Designing a Helical Minibinder for a SAM-Dependent Methyltransferase

The binder covers a mostly helical surface of a SAM-dependent methyltransferase from the PVC group, where exposed hydrophobic side chains lie among several arginines. It is a 63-residue minibinder that lays two helices across this surface. All structures and binding effects described here are predicted by computation, not measured in a laboratory.

Target sequence: MGHFAAGWLERPEREQEERTSLLLSLLPIAKGDTVADIGAGSGYFTRRLSRMVGDGGRVLATDIQPQMLQILQDRLQAEGIGNVRSILGTTSDTGLEPESVDLILLVDVYHEFDLPWEMARSMRNALRPGGRVALVEYRANDPLVPIKPLHTMTAEQSRLEFEAAGFRLDSEVVGELPWQRLQLFARDDDSVR

Starting binder: RTKEEQLETLKELKEDNEEELEEEREKHKGEPDEGEFDFEIDVMERIVEKNYEESKETIRRMQ

Predicted complex (target, then binder):
């Protein structure tokens, strides 16, 4: 949150600082998939996910604030993006329909959930068989990460919380990203192959 | 996903970032600080290219 960075620099600065193109390239997304962007905000990831899934796929952008979804819709309309649907969620419910999505993406939002267990259960119910949750958070207890500890999360905490909600950790990317980790969780009752 | 698919996605994302930077450049044409924005966009373009090359290498090394 830079004091001189007007809103226009935020998008390029994220690529520079977080290597978001690398992050997105590692996600298990195919053309035609349905992908949810939880806590979509201004749509930085929503817009990129929309292109990754292609015209035959779609993105479900969720937020608990109607005003954020309005800002997102205005931006998407201005860019001519037609494969995104906004969904109003709550603090305990993503708003996603059962077994409706192939991937759920959480970037820097899970650590702020008031009701993380309820949200994780809602996410699990929304995943199709074989679907995944991609959890991205800043690494806690890493002296190289220049983020306040309150906005970081340990890998162990997220793993234990998702496991309690019915997930298993499928894979993890840590050292390849500058400040964050990527954890991919599968439903714990999906086949391990 | 195969590494080839990841690399293809990475290239598409790089191109998307380049398009976004050009759109920002166009939005600021004629504004009082156009020159400063042009310089910053040029810097960001070089970073996008550098990151792309490094990310290709990272993907190739990953198991």
């Amino acid at each position: 949150m830079g004091h001189f960075a007007a809103g226009w620099l935020e998008r390029p600065e994220r690529e520079q600082e977080e290597r978001t193109s690398l992050l997105l390239s590692l996600l298990p997304i195919a053309k035609g998939d349905t992908v949810a962007d939880i806590g979509a905000g201004s749509g930085y990831f929503t817009r990129r996910l929309s292109r990754m899934v292609g015209d035959g796929g779609r993105v479900l952008a969720t937020d608990i604030q109607p005003q954020m979804l309005q800002i997102l819709q205005d931006r998407l309309q201005a860019e001519g993006i037609g494969n995104v649907r906004s969904i109003l969620g709550t603090t305990s419910d993503t708003g996603l329909e059962p077994e409706s999505v192939d991937l759920i993406l959480l970037v820097d939002v899970y650590h702020e959930f008031d009701l993380p267990w309820e949200m994780a259960r809602s996410m699990r119910n929304a995943l199709r068989p074989g679907g995944r949750v991609a959890l991205v958070e800043y690494r806690a207890n890493d002296p190289l990460v220049p983020i306040k500890p309150l906005h970081t999360m340990t890998a162990e905490q997220s793993r234990l919380e998702f496991e309690a909600a019915g997930f298993r950790l499928d894979s993890e990317v840590v050292g390849e990203l500058p400040w964050q980790r990527l954890q991919l969780f599968a439903r714990d009752d999906d086949s391990v192959r | 996903r195969t590494k080839e698919e990841q690399l293809e996605t990475l290239k598409e994302l790089k191109e998307d970032n380049e398009e976004e930077l050009e759109e920002e450049r166009e939005k600021h044409k004629g504004e009082p600080d156009e020159g400063e924005f042009d310089f910053e966009i040029d810097v960001m373009e070089r970073i996008v290219e550098k990151n792309y090359e490094e990310s290709k290498e990272t993907i190739r090394r990953m198991q």

Each variant is compared with the parent sequence, the best design up to that point. Replacements are always in the binder, and the residues they contact belong to the target.

1. Problem: Binder E20 forms salt bridges with target R47 and R48, L21 grazes P12, and M44 rests against P12. What follows from E to Q at position 20, L to I at 21 and M to V at 44? Solution: Predicted affinity is lower. Q20 touches W8 and hydrogen-bonds to R51, while I21 and V44 make only glancing contacts. Losing the charge pairs and shortening the methionine may both contribute.

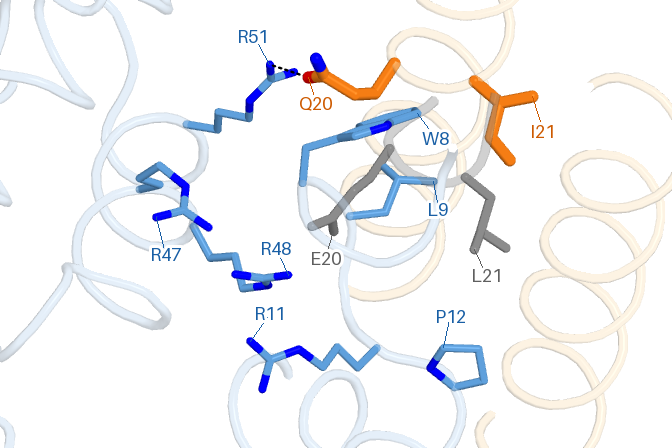
E to Q at 20 and L to I at 21 near target W8, R47, R48 and R51, with old side chains gray, new ones orange and target residues blue. These views use one predicted model apiece and draw its polar contacts as dashes; the discussion ignores those that don't recur across predictions.

2. Problem: Binder N17 hydrogen-bonds to target S21 and R48, and I59 touches L22. How do N to K at position 17 and I to E at 59 fare? Solution: Predicted affinity is much lower, and the binder cannot be placed reliably. Lysine near an arginine and glutamate against a leucine are both plausible mismatches.

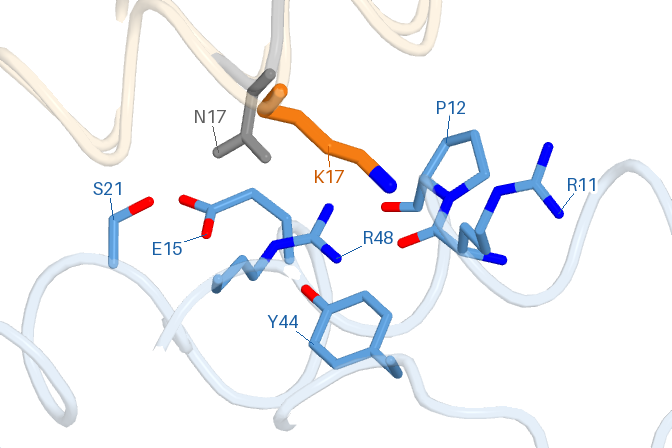
N to K at 17, overlaid on the parent's pose, near target S21 and R48.

3. Problem: Binder N51 hydrogen-bonds to target E15 and R19. What does N to T at position 51 do? Solution: Predicted affinity is higher, and this variant becomes the parent sequence. T51 lies against E15 and Q16, and binder E54 and T58 gain hydrogen bonds to R19. A compact side chain may let the second helix settle better, although other polar contacts are lost.

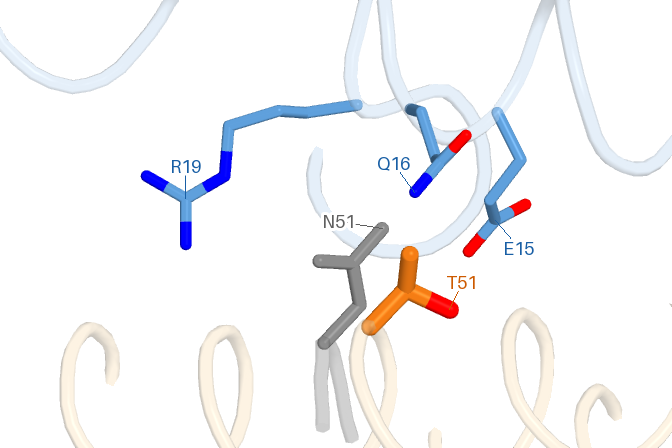
N to T at 51, with target E15, Q16 and R19.

4. Problem: Binder H28 touches target F4, while T58 hydrogen-bonds to R19 and contacts L22 and E176. What comes of H to V at position 28 and T to W at 58? Solution: The variant has much lower predicted affinity and no dependable binding orientation. Tryptophan may be too bulky here, but the valine's effect cannot be separated.

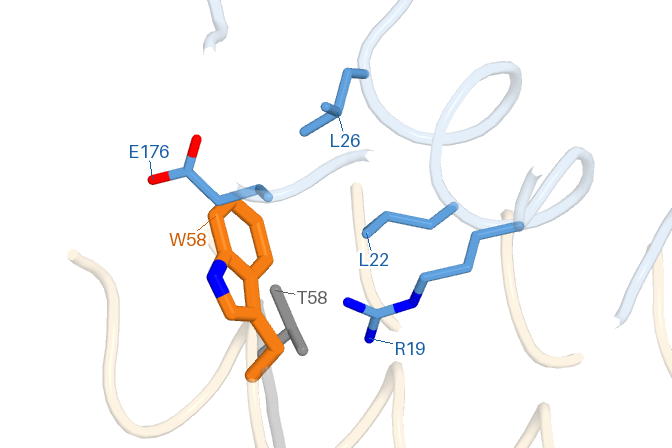
T to W at 58, with target R19, L22 and E176.

5. Problem: Binder D16 touches target R51, and N17 now only brushes R11 and S21. What happens with D to F at position 16 and N to D at 17? Solution: Predicted affinity is higher, so both replacements are kept. F16 lies against R47, R48 and R51, while D17 touches W8 and forms salt bridges with R11 and R48. Arginines offer flat surfaces to an aromatic ring and charge to a carboxylate, so either replacement could help.

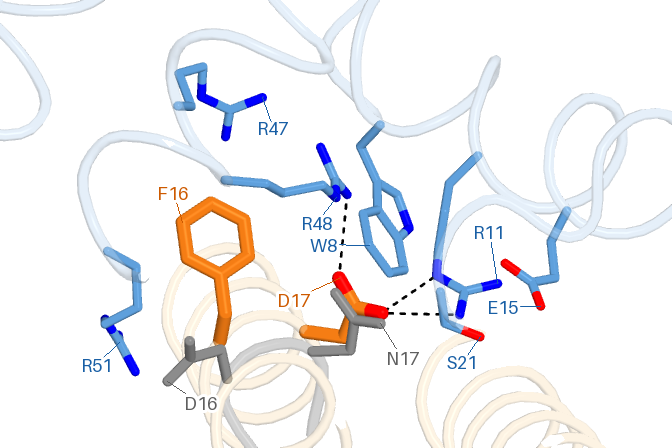
D to F at 16 and N to D at 17, with target R11, R47, R48 and R51.

6. Problem: Binder F16 contacts those three arginines, and Y52 touches target S21. How does the design respond to F to E at position 16 and Y to S at 52? Solution: Predicted affinity is much lower, with the binder's placement left uncertain. Removing two aromatic rings probably costs more packing than the added charge repays.

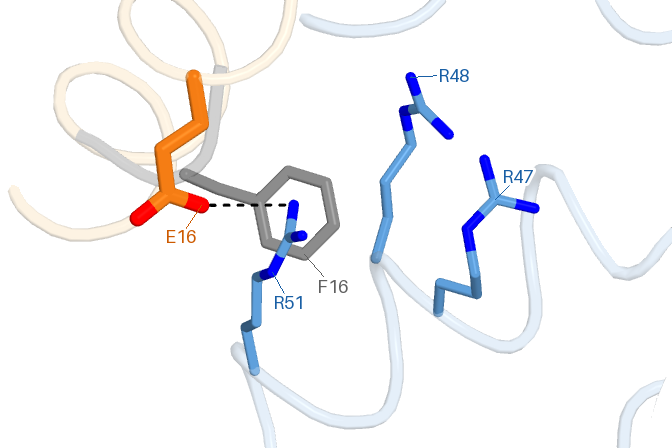
F to E at 16, with target R47, R48 and R51.

7. Problem: Binder T9 touches target S25 and M52, E20 pairs with R47, and both E20 and L21 contact W8. What results from T to L at position 9, E to R at 20 and L to W at 21? Solution: Predicted affinity comes out lower. L9 keeps the same partners, but W21 finds no lasting contact. R20 pairs with E79 yet sits near R47, where repulsion may offset the gain.

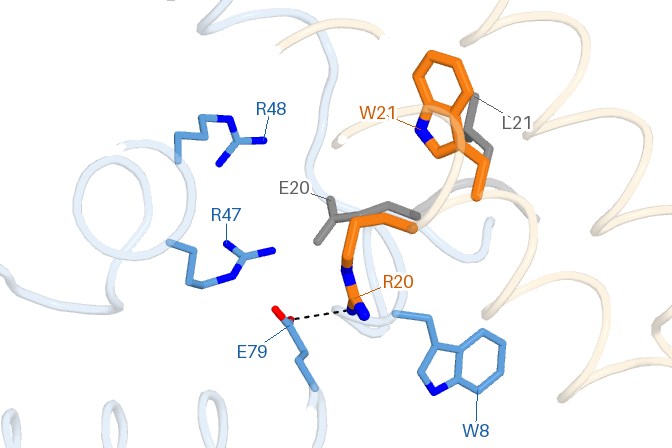
E to R at 20 and L to W at 21, with target W8, R47 and E79.

8. Problem: Binder T9 rests against target S25 and M52. What is the effect of T to S at position 9 alone? Solution: Predicted affinity is essentially unchanged, and the parent sequence stays. S9 keeps S25 but loses M52, suggesting that threonine's methyl group contributes little.

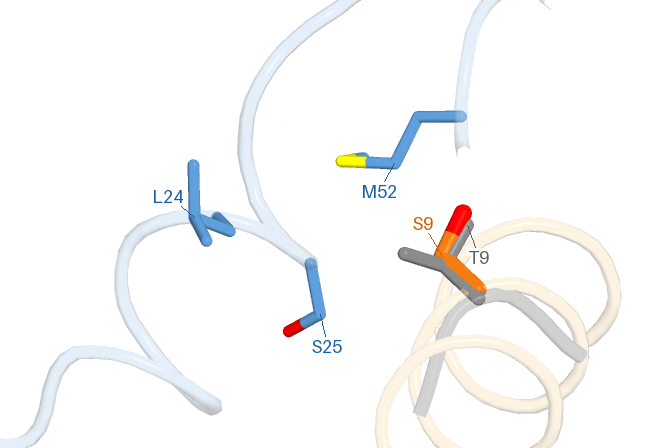
T to S at 9, with target S25 and M52.

9. Problem: Binder E12 pairs with target K31 and touches R51, E40 touches F4, and M62 contacts L26 and E176. What about E to A at position 12, E to T at 40 and M to V at 62? Solution: Together they give much lower predicted affinity. A12 loses the salt bridge, T40 touches M1 instead of F4, and V62 misses L26. The shorter side chains probably give up useful reach.

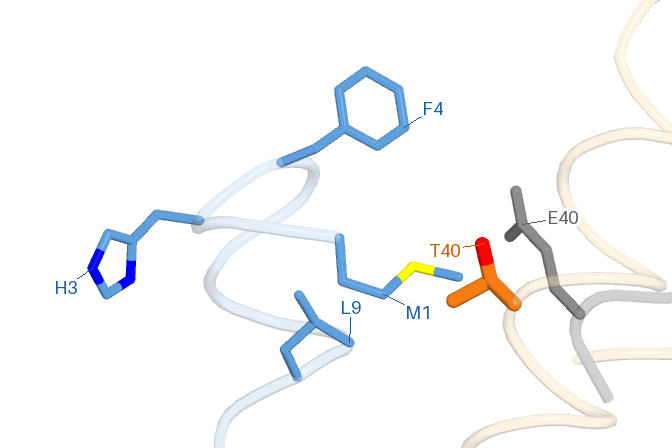
E to T at 40, with target M1 and F4.

10. Problem: Binder F16 contacts target R47, R48 and R51, E40 touches F4, and T51 touches E15. How do F to L at position 16, E to Y at 40 and T to Q at 51 perform? Solution: Predicted affinity is far lower, and no trustworthy pose emerges. Leucine lacks the flat ring and the other two add bulk, but the cause remains unresolved.

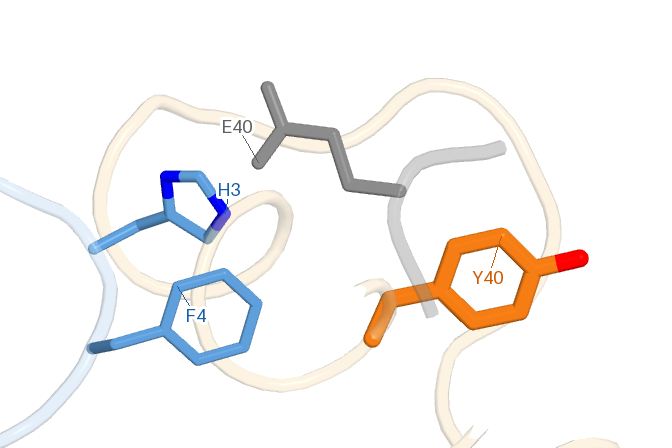
E to Y at 40, overlaid on the parent's pose, near target H3 and F4.

11. Problem: Binder R1 hydrogen-bonds to the target backbone at S25 and L27, L13 lies against L24, R48 and M52, and D17 pairs with R11 and R48. What follows from R to F at position 1, L to E at 13 and D to S at 17? Solution: The result is much lower predicted affinity. F1 touches P28, I29 and A30 without those hydrogen bonds, and S17 loses both salt bridges. E13 pairs with R48 but loses M52, and its charge probably suits this partly hydrophobic site poorly.

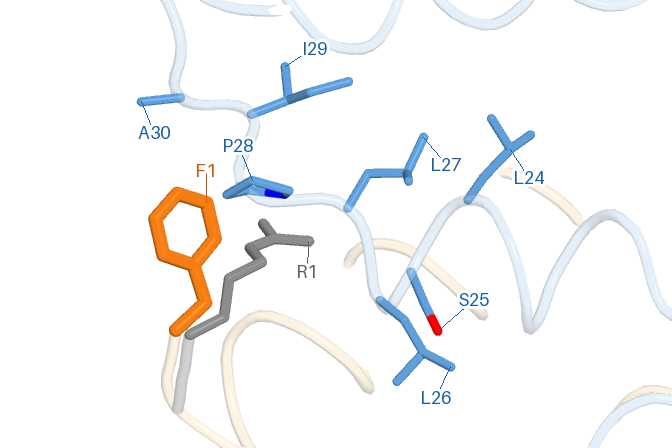
R to F at 1, with target S25, L27, P28, I29 and A30.

12. Problem: Binder Q6 touches target S25, I41 touches F4, and S55 hydrogen-bonds to S21. What happens with Q to K at position 6, I to V at 41 and S to D at 55? Solution: Predicted affinity is higher, and all three enter the parent sequence. The binder shifts, with K6 against L26, V41 against W8, and D55 touching L22 and forming a salt bridge with R19. That charge pair is a plausible benefit, though it is not tested alone.

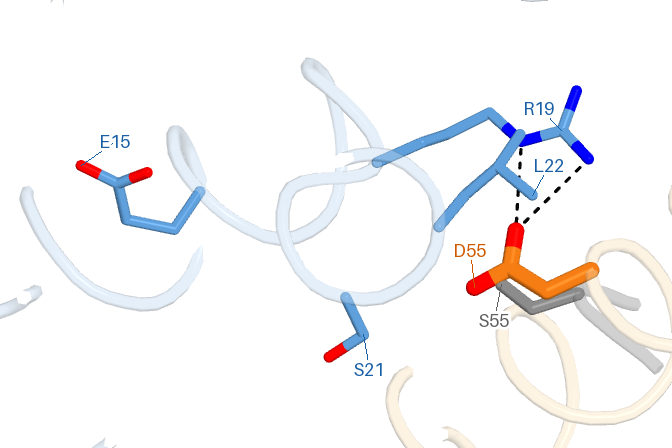
S to D at 55, with target R19, S21 and L22.

13. Problem: Binder F16 contacts target R47, R48 and R51, while D17 hydrogen-bonds to Q16 and pairs with R48. What do F to D at position 16 and D to I at 17 produce? Solution: Predicted affinity is much lower. D16 forms a salt bridge with R51 but leaves the other two arginines, and I17 only skims E15 and S21. One new charge pair seems unable to replace the ring and the aspartate's bonds.

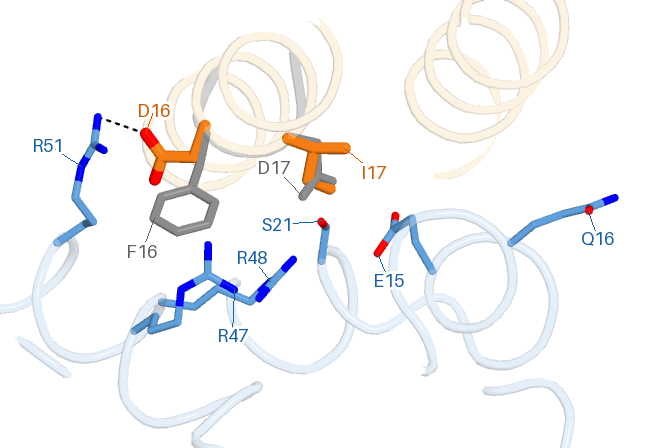
F to D at 16 and D to I at 17, with target Q16, R47, R48 and R51.

14. Problem: Binder M62 touches target L26 and E176. How does M to I at position 62 compare? Solution: This single replacement gives lower predicted affinity. I62 retains only E176, suggesting that methionine's long, unbranched chain reaches L26 more easily.

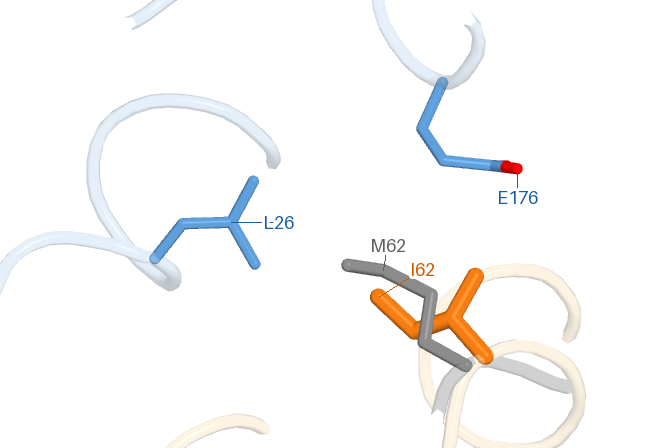
M to I at 62, with target L26 and E176.

15. Problem: Binder E40 lies against target A5 and L9, and D55 pairs with R19 and touches L22. What comes of E to R at position 40 and D to M at 55? Solution: Predicted affinity ends up much lower. R40 moves to F4 and W8, while M55 touches E15, R19, S21 and L22. The extra packing may not compensate for the lost salt bridge, and the charge reversal could also hurt.

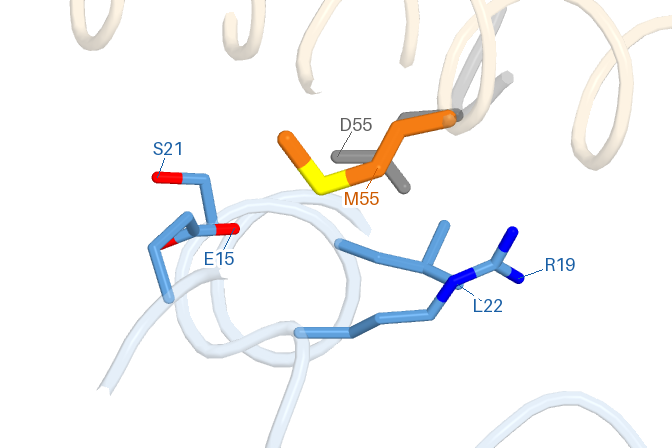
D to M at 55, with target E15, R19, S21 and L22.

16. Problem: Binder L10 contacts target S21 and S25, and E24 touches W8. What is the effect of L to T at position 10 and E to S at 24? Solution: Predicted affinity is lower. The pose shifts, leaving T10 just grazing S25 and S24 grazing F4. The smaller side chains probably fill the interface less well.

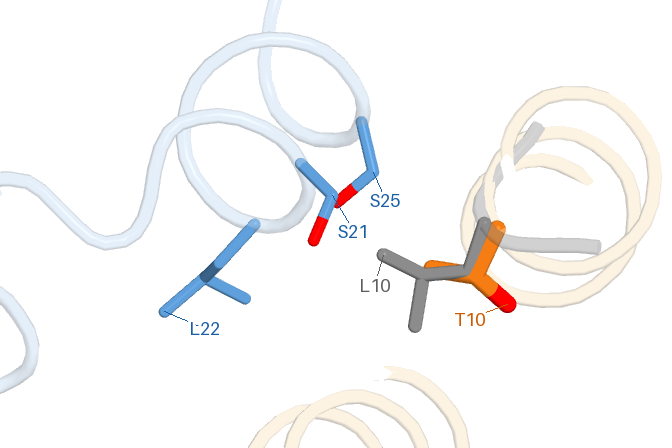
L to T at 10, with target S21 and S25.

17. Problem: Binder E36 has no persistent target contact, while E40 touches A5 and L9. What happens with E to A at both positions 36 and 40? Solution: The pair has much lower predicted affinity. A36 remains out of contact, and A40 only brushes W8 and L9. Lost packing and reduced negative charge may matter, but the contacts do not fully explain so large a drop.

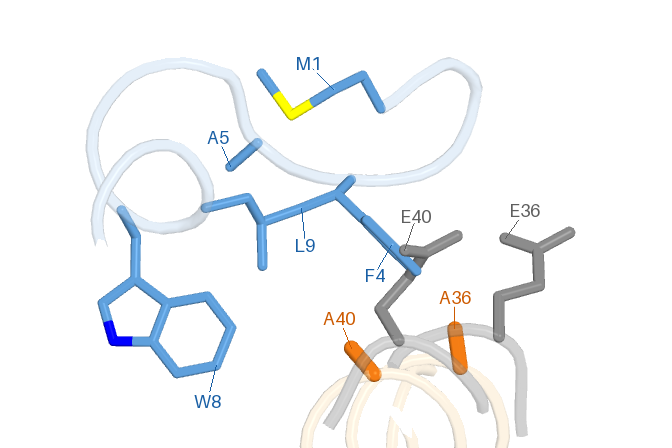
E to A at 36 and 40, with target A5, W8 and L9.

18. Problem: Binder F16 contacts target R47, R48 and R51, D55 pairs with R19, and M62 touches L26 and E176. How do F to D at position 16, D to S at 55 and M to L at 62 fare? Solution: Predicted affinity is much lower. In a shifted pose, D16 keeps only R51, S55 lacks the salt bridge, and L62 misses L26. All three losses may contribute.

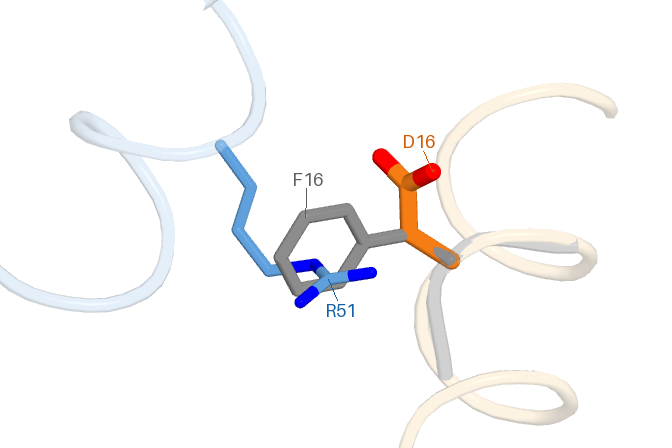
F to D at 16 near target R51, with the parent overlaid on the new pose.

The best design is variant 12, which has much higher predicted affinity than the start and a confidently modelled interface. It carries K6, F16, D17, V41, T51 and D55.

Final binder: RTKEEKLETLKELKEFDEEELEEEREKHKGEPDEGEFDFEVDVMERIVEKTYEEDKETIRRMQ

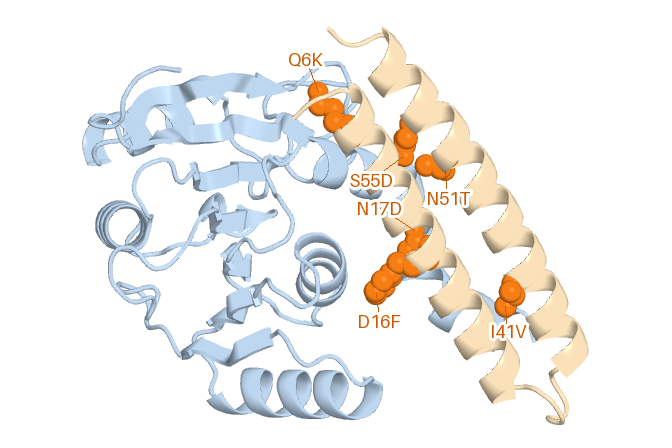
The final complex, with the target pale blue, the binder pale orange and side chains that differ from the start as orange spheres.

Against this target, the predictions favor a first helix that meets the arginines with both a ring and negative charge: binder F16 across target R47, R48 and R51, supported by acidic D17 and E20. Nearby, binder L10 and L13 cover the patch around target S21, L24 and M52, and E12 pairs with target K31. Binder position 9 accepts threonine or serine.

On the second helix, they favor compact T51 beside target Q16, with acidic D55 and small, polar T58 at target R19. Binder F37, E40, V41 and M44 cover the target helix bearing W8 and L9, while flexible M62 reaches target L26. Only the preferences at positions 51 and 62 rest on single replacements, so the others are less certain.

The predictions argue against removing the ring at binder position 16, putting positive charge at 17 or 20, burying charge at 13 or 59, adding bulk at 58, branching the side chain at 62, or giving up the acids at 40 and 55.